# Designing a nanobody against a YCII-related domain-containing protein

Target, a YCII-related domain-containing protein: MFVITLRFADKTKAPQFMDGHNAWIKRGFDDGVFLLVGSLQPNAGGAILAHNASPEEIEVRVQEDPFVAEGVVDAEILVSSPGRTDERFDFLKA

Starting nanobody, numbered sequentially along the chain: QLQLVETGGGLVKPGGSLRLSCVVSGFNVRGFEMAWVRQAPGKELEWVSSIYARDGTIYYEDSVKGRFTISTDNAKNTLYLQMSSLKPEDTAVYYCARKSLIPQPDPLGNWHWGQGTQVTVSS

The two are predicted to dock like this:
């Protein structure tokens, strides 16, 4: 399981790349990799919970985000081994 | 698959020049901090230069400033180190490295490494 942060580095570029960024988000969900995408408060960027990928695969996927590639955000990937989960998330323990 | 492959090392006389190349696959050089790191015989790793091509940020270690030039060719997905006015003290294995997006407790684990290329500066 992965916790991904996308912290704004050059927020002024965001409107230019927003459509590509949103398409990238949709692909992450469609591929079964993204579980949650939300905002970092206050207005600090985005956060993603992901699974069903290797560390190498998730790093390649994250670099393909137009926001990462064009310097709108700086990305960091935290690798986590699920220990305890809500029953609805038991599939993360596999 | 992420790969970094260095070439261009060799034997050169003092005052000479070499260009090191690092051809990468599995990622775009433009999107990551890239570095050249060297290790002289019996010495620890020394960070020579780094580049973040998306914003043009470049760093040089003091002993190579004015002699070495780091660059990228984004179309060829290649990192370069142009070395000139080479000295015997520049003799080392030179590694291409990319900063990882996945932080590690060991600072060396915060980078993906190539295999290295030998540069020997000798009369």
């Amino acid at each position: 399981m992965f916790v991904i942060t996308l912290r704004f580095a050059d927020k002024t570029k965001a409107p230019q790349f927003m459509d590509g960024h949103n398409a990238w988000i949709k692909r992450g969900f469609d591929d079964g990799v993204f579980l949650l995408v939300g905002s970092l408060q206050p207005n600090a960027g985005g956060a993603i919970l992901a699974h069903n990928a290797s560390p190498e695969e998730i790093e390649v996927r994250v670099q393909e985000d137009p926001f990462v590639a064009e310097g709108v955000v700086d990305a960091e990937i935290l690798v986590s081994s699920p220990g305890r989960t809500d029953e609805r998330f038991d599939f993360l323990k596999a | 698959q992420l790969q970094l492959v260095e070439t261009g090392g060799g034997l050169v006389k003092p005052g000479g020049s070499l260009r090191l190349s690092c051809v990468v696959s599995g990622f775009n050089v433009r999107g990551f901090e890239m570095a050249w790191v060297r290790q002289a015989p019996g010495k620890e790793l020394e960070w020579v230069s780094s580049i973040y091509a998306r914003d043009g940020t470049i760093y040089y270690e003091d002993s190579v400033k004015g002699r070495f030039t780091i660059s990228t060719d984004n179309a060829k997905n290649t990192l370069y180190l142009q070395m000139s006015s080479l000295k015997p003290e520049d003799t080392a294995v030179y590694y291409c490295a990319r900063k990882s997006l996945i932080p590690q407790p060991d600072p060396l684990g915060n980078w993906h490494w190539g295999q290295g290329t030998q540069v020997t500066v000798s009369s």

All structures and binding effects here are computed predictions, not measurements.

## The CDR loops and target D74

Q: True or false: with K99G in CDR3, the nanobody binds less well than the starting reference, whose pose is too uncertain to assign K99 any contacts.

A: True, it is predicted to bind less well. The variant also lacks a reliable pose, so contacts cannot explain the decline.

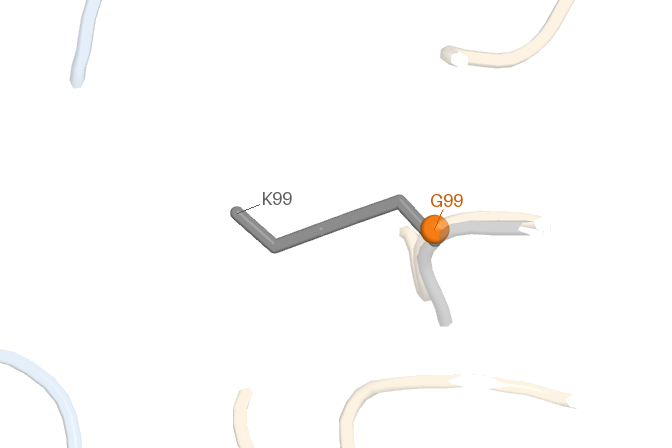
K99G, with the old binder laid onto the new pose, the old side chain gray and the new orange; target residues, blue in other close-ups, are too distant to draw. These views use one predicted model apiece and draw its polar contacts as dashes; the text goes by what most predictions agree on, which may be fewer bonds.

Q: Would R30Y in CDR1 and D55K in CDR2, where the old contacts are likewise unknown, make the binder better?

A: Probably, yes, and this variant becomes the reference. A pose emerges in which K55 forms a salt bridge with target D74, while Y30 has no steady partner. Reversing a negative charge near an aspartate plausibly helps, though neither substitution is tested alone.

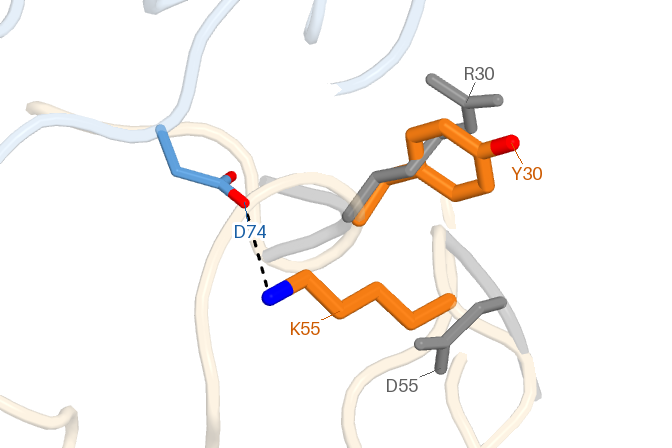
R30Y and D55K with target D74, the old binder laid onto the new pose.

Q: Binder R54 rests against target G71 and forms a salt bridge with target D74. Does the R54K variant still hold on as well?

A: No, it is predicted to hold on less well, and its pose becomes uncertain. Lysine keeps the charge, so arginine's reach or shape may matter in this reference.

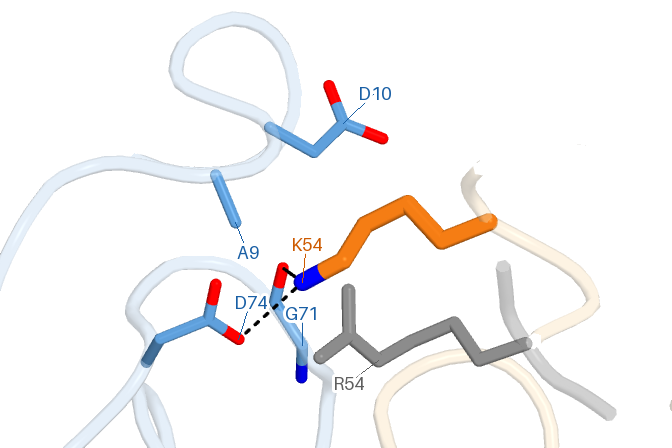
R54K with target A9, D10, G71 and D74.

Q: Binder Y52 grazes target D74, binder K55 pairs with that aspartate, and binder I102 lies against target P55 and I77. Combining Y52R, K55G and I102F would impair recognition. True?

A: Not true; predicted recognition stays about steady, and the reference is kept. R52 gains a salt bridge to target D74 as G55 gives one up, and F102 spreads across target F2, P55, E59, I77 and V79. Gains and losses may cancel.

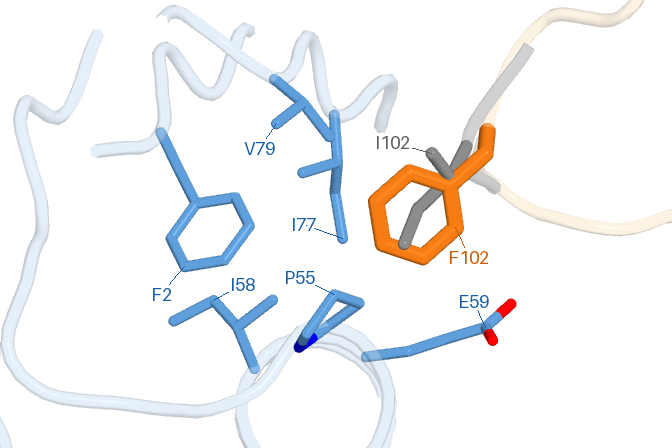
I102F with target F2, P55, I58, E59, I77 and V79.

## CDR1 and CDR3 along the target's helix and strand

Q: Binder F32 leans on target Q63, and binder I102 on target P55 and I77. How does a variant with F32H and I102V compare with the reference in affinity?

A: It is predicted to fall far short, with no dependable pose. Both substitutions reduce nonpolar surface, which may loosen packing, but their effects cannot be separated here.

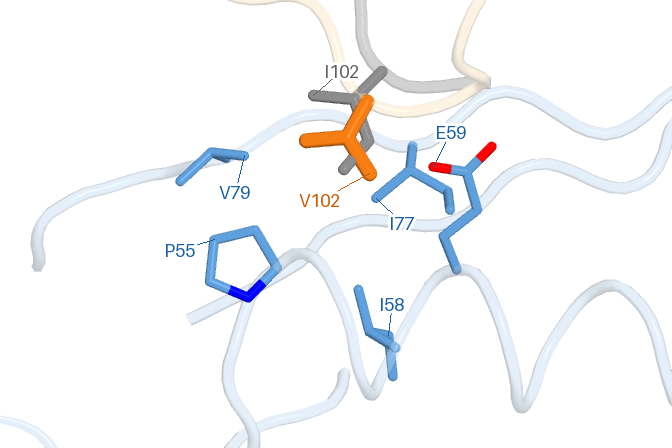
I102V with target P55, I58, E59, I77 and V79.

Q: Binder L101 nestles among target E59, V62, A75 and I77, its backbone hydrogen-bonding to target E59 and the backbone of target I77. Binder F32 touches target Q63. Does pairing F32L with L101N affect binding?

A: It seems to: predicted binding weakens greatly, and the binder cannot be placed reliably. Polar asparagine probably suits leucine's largely hydrophobic site poorly, although losing the F32 ring may contribute.

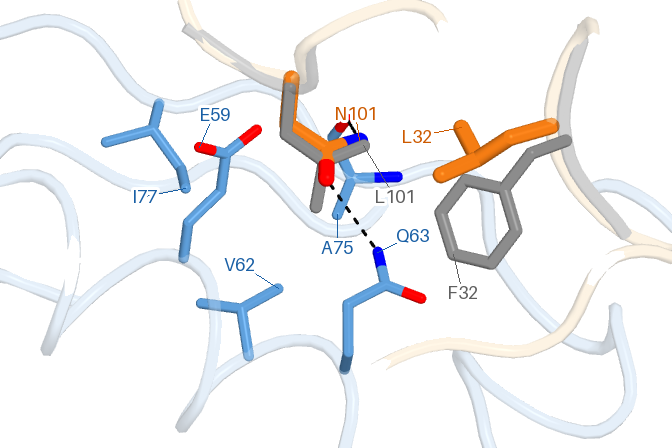
L101N and F32L with target E59, V62, Q63, A75 and I77.

Q: Binder R98 forms a salt bridge with target E59 and a hydrogen bond with target Q63; binder P103 sits against target E76 and L78. True or false: with R98H and P103L, the binder no longer binds as well.

A: True, it is expected to bind less well, and the pose is unresolved. Short, mostly neutral histidine is unlikely to preserve the bridge, while leucine removes proline's backbone constraint. Either could be responsible.

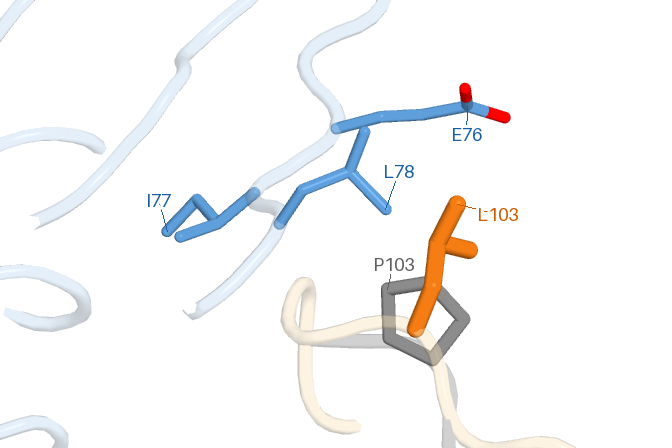
P103L with target E76, I77 and L78.

Q: Binder S100 only brushes target E59. Would S100L make the binder better?

A: Probably not; it looks worse in the prediction, which yields no clear pose. A bulky nonpolar side chain may fit poorly beside the glutamate.

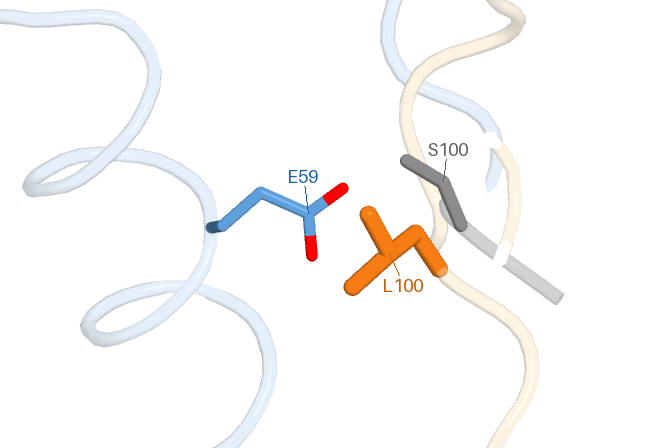
S100L with target E59.

## The acidic patch at target E70 and D74

Q: Binder R54 contacts target G71 and D74, while binder N28 and S57's predecessor T57 have no steady partners. Does a variant with N28K, R54S and T57S hold on as well as before?

A: Yes, and it is predicted to hold even better, becoming the reference. K28 forms a salt bridge with target E70, S54 only skims target G71, and S57 remains free. Binder Y30 now hydrogen-bonds to target K13 and rests on target E70. These CDR1 gains may outweigh the lost R54 bridge, but no single substitution can be credited.

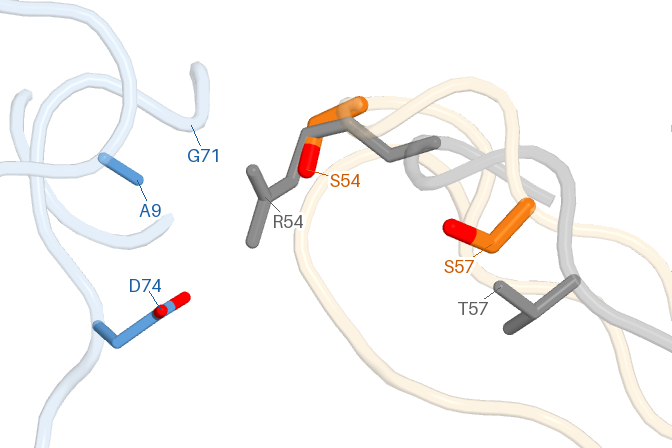
R54S and T57S with target A9, G71 and D74.

Q: Binder Y52 now hydrogen-bonds to target D74. Y52K would impair recognition. True?

A: Not true; predicted recognition improves, and Y52K is carried forward. K52 makes a salt bridge with target D74, and a backbone hydrogen bond appears between binder G31 and target A69. A positive charge probably complements the aspartate better than a neutral hydroxyl does.

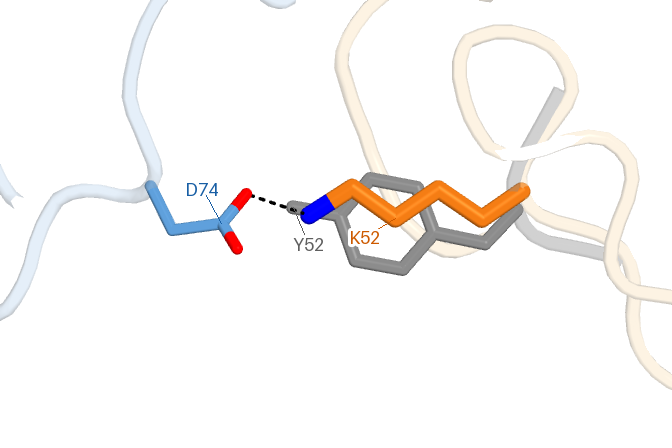
Y52K with target D74.

## The contact face of CDR1 and CDR3 and its surroundings

Q: The backbone of binder G26 hydrogen-bonds to target Q63, binder Y30 engages target K13 and E70, and binder I102 touches target P55 and I77. How does a variant with G26P, Y30W and I102P compare in affinity?

A: Its predicted affinity falls far short of the reference, and no trustworthy pose remains. Prolines restrict the backbone and remove its amide hydrogen, while tryptophan lacks tyrosine's hydroxyl. Any of these changes could disrupt the interface.

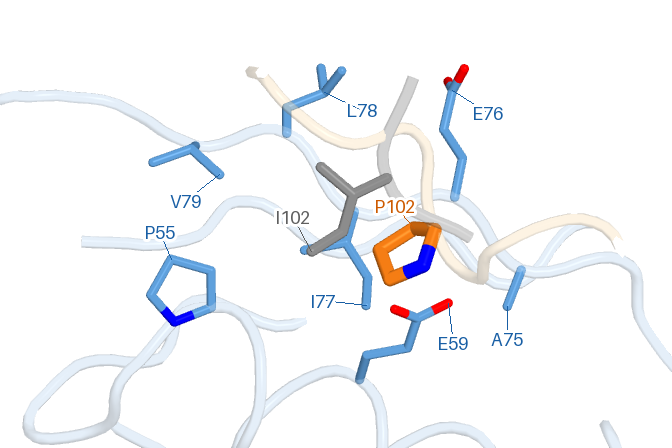
I102P with target P55, E59 and A75 through V79, the variant laid onto the earlier design's pose.

Q: Binder S100 now hydrogen-bonds to target E59, and binder L101 retains its place among target E59, V62, A75 and I77. Do S100G and L101Y together affect binding?

A: They seem to: modelled binding weakens sharply, leaving the pose in doubt. Glycine removes the serine hydroxyl, and tyrosine may be too large for leucine's site; their separate costs are unknown.

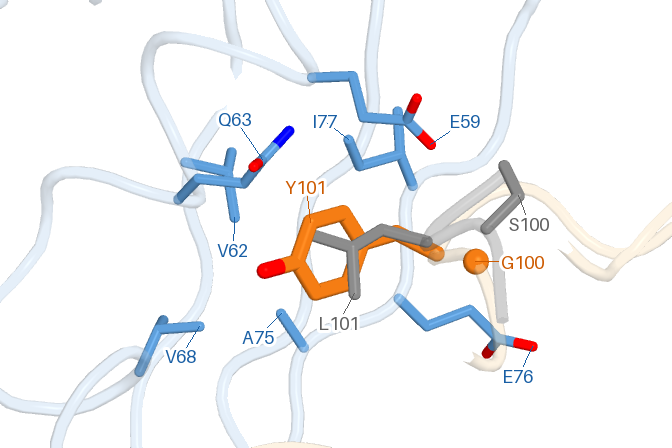
L101Y and S100G with target residues including E59, V62, A75 and I77.

Q: Binder E33 and G109 have no consistent contact with the target. True or false: with E33P and G109A, the binder no longer binds as well.

A: False; it is predicted to bind about as well, and the reference stays. Neither new residue engages the target steadily, which fits the lack of change.

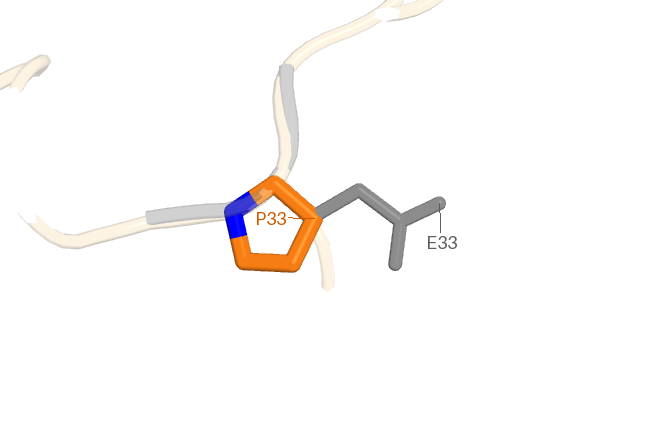
E33P, with no target residue near enough to draw.

Q: Binder I102 still lies against target P55 and I77. Would I102V alone make the binder better?

A: Probably not; predicted binding looks worse. V102 touches target E59 and I77 but no longer target P55, suggesting that isoleucine's extra carbon supplies useful reach. The larger phenylalanine tried earlier also reaches that proline.

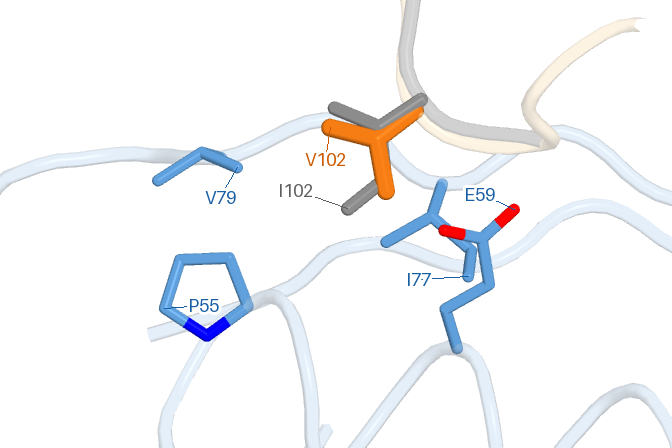
I102V with target P55, E59, I77 and V79.

Q: Binder F32 now rests on target Q63 and V68. Does the F32W variant still hold on as well?

A: No, it is predicted to hold on far less well. W32 touches target E59 and Q63 and hydrogen-bonds to the latter, but leaves target V68. Binder K28, Y30 and G31 also lose their respective bonds to target E70, K13 and A69. The larger ring probably displaces CDR1, costing more than it gains locally.

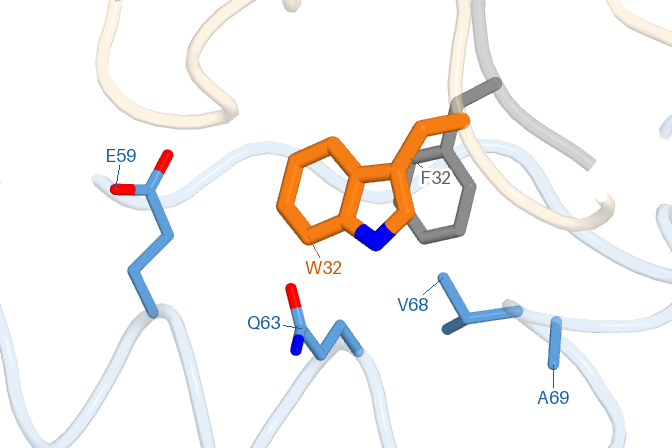
F32W with target E59, Q63, V68 and A69.

Q: Neither binder V29 nor G109 has a steady target partner. V29L with G109A would impair recognition. True?

A: Not true; predicted recognition improves, and this variant becomes the reference. L29 and A109 also lack steady partners, so contacts do not explain the gain. An effect on loop shape is possible.

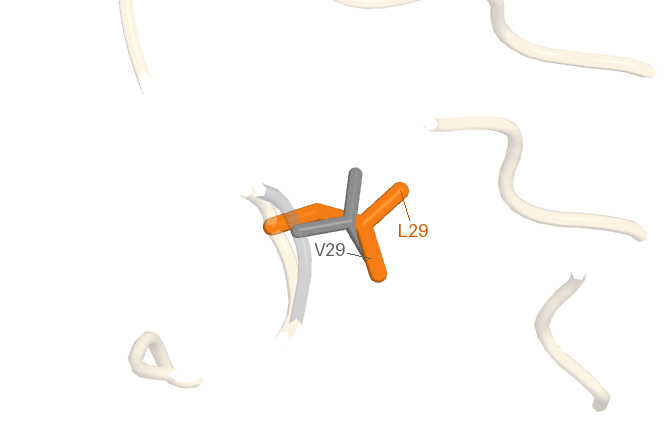
V29L, with no target residue near enough to draw.

Q: Binder R98 still has its salt bridge to target E59 and hydrogen bond to target Q63. How does the R98Y variant compare in affinity?

A: It is computed to fall far short of the reference. Y98 merely grazes those residues, binder G26 loses its hydrogen bond to target Q63, and binder H112 stops packing against target E59. Arginine's charge and reach probably organize this region, consistent with the earlier variant containing R98H.

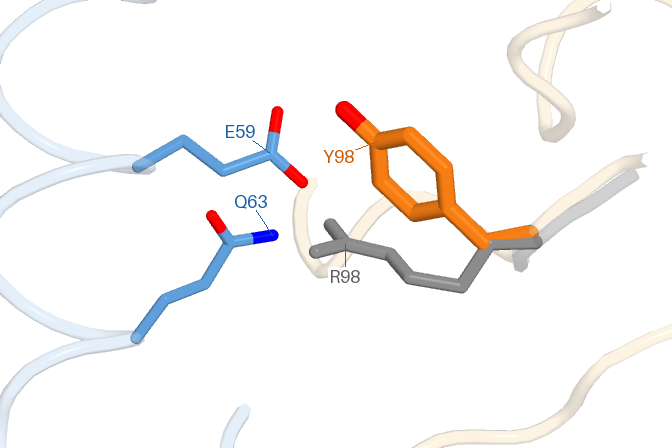
R98Y with target E59 and Q63.

## The whole interface

The best design carries N28K, V29L, R30Y, Y52K, R54S, D55K, T57S and G109A. It is predicted to bind far better than the starting nanobody, with moderate confidence in the modelled interface.

Its sequence: QLQLVETGGGLVKPGGSLRLSCVVSGFKLYGFEMAWVRQAPGKELEWVSSIKASKGSIYYEDSVKGRFTISTDNAKNTLYLQMSSLKPEDTAVYYCARKSLIPQPDPLANWHWGQGTQVTVSS

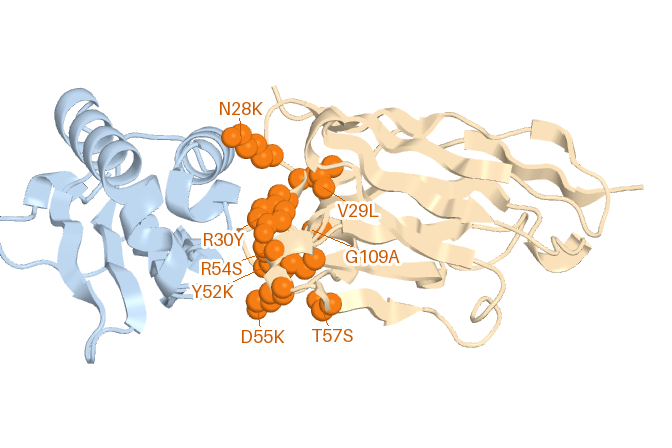
The final complex, with the target pale blue, the binder pale orange and side chains that differ from the start as orange spheres.

The predictions favor a hydrophobic CDR3 segment against the target's helix and strand. Binder L101 fits among target V62, A75 and I77 and adds backbone hydrogen bonds, binder position 102 needs enough length to reach target P55, and binder P103 covers target E76 and L78. Beside them, binder R98, S100 and H112 supply polar partners for target E59, while the binder's G26 backbone meets target Q63.

They also favor positive charge facing the acidic patch: binder K28 at target E70, and binder K52 and K55 at target D74. In CDR1, Y30 offers a hydrogen bond to target K13, and F32 offers a ring that fits against target Q63 and V68.

The predictions argue against replacing binder R98, enlarging F32, shortening I102 or putting a bulky nonpolar residue at position 100. Polar or oversized replacements for binder L101 and prolines at binder positions 26 and 102 also look unfavorable, though that evidence comes only from combined substitutions.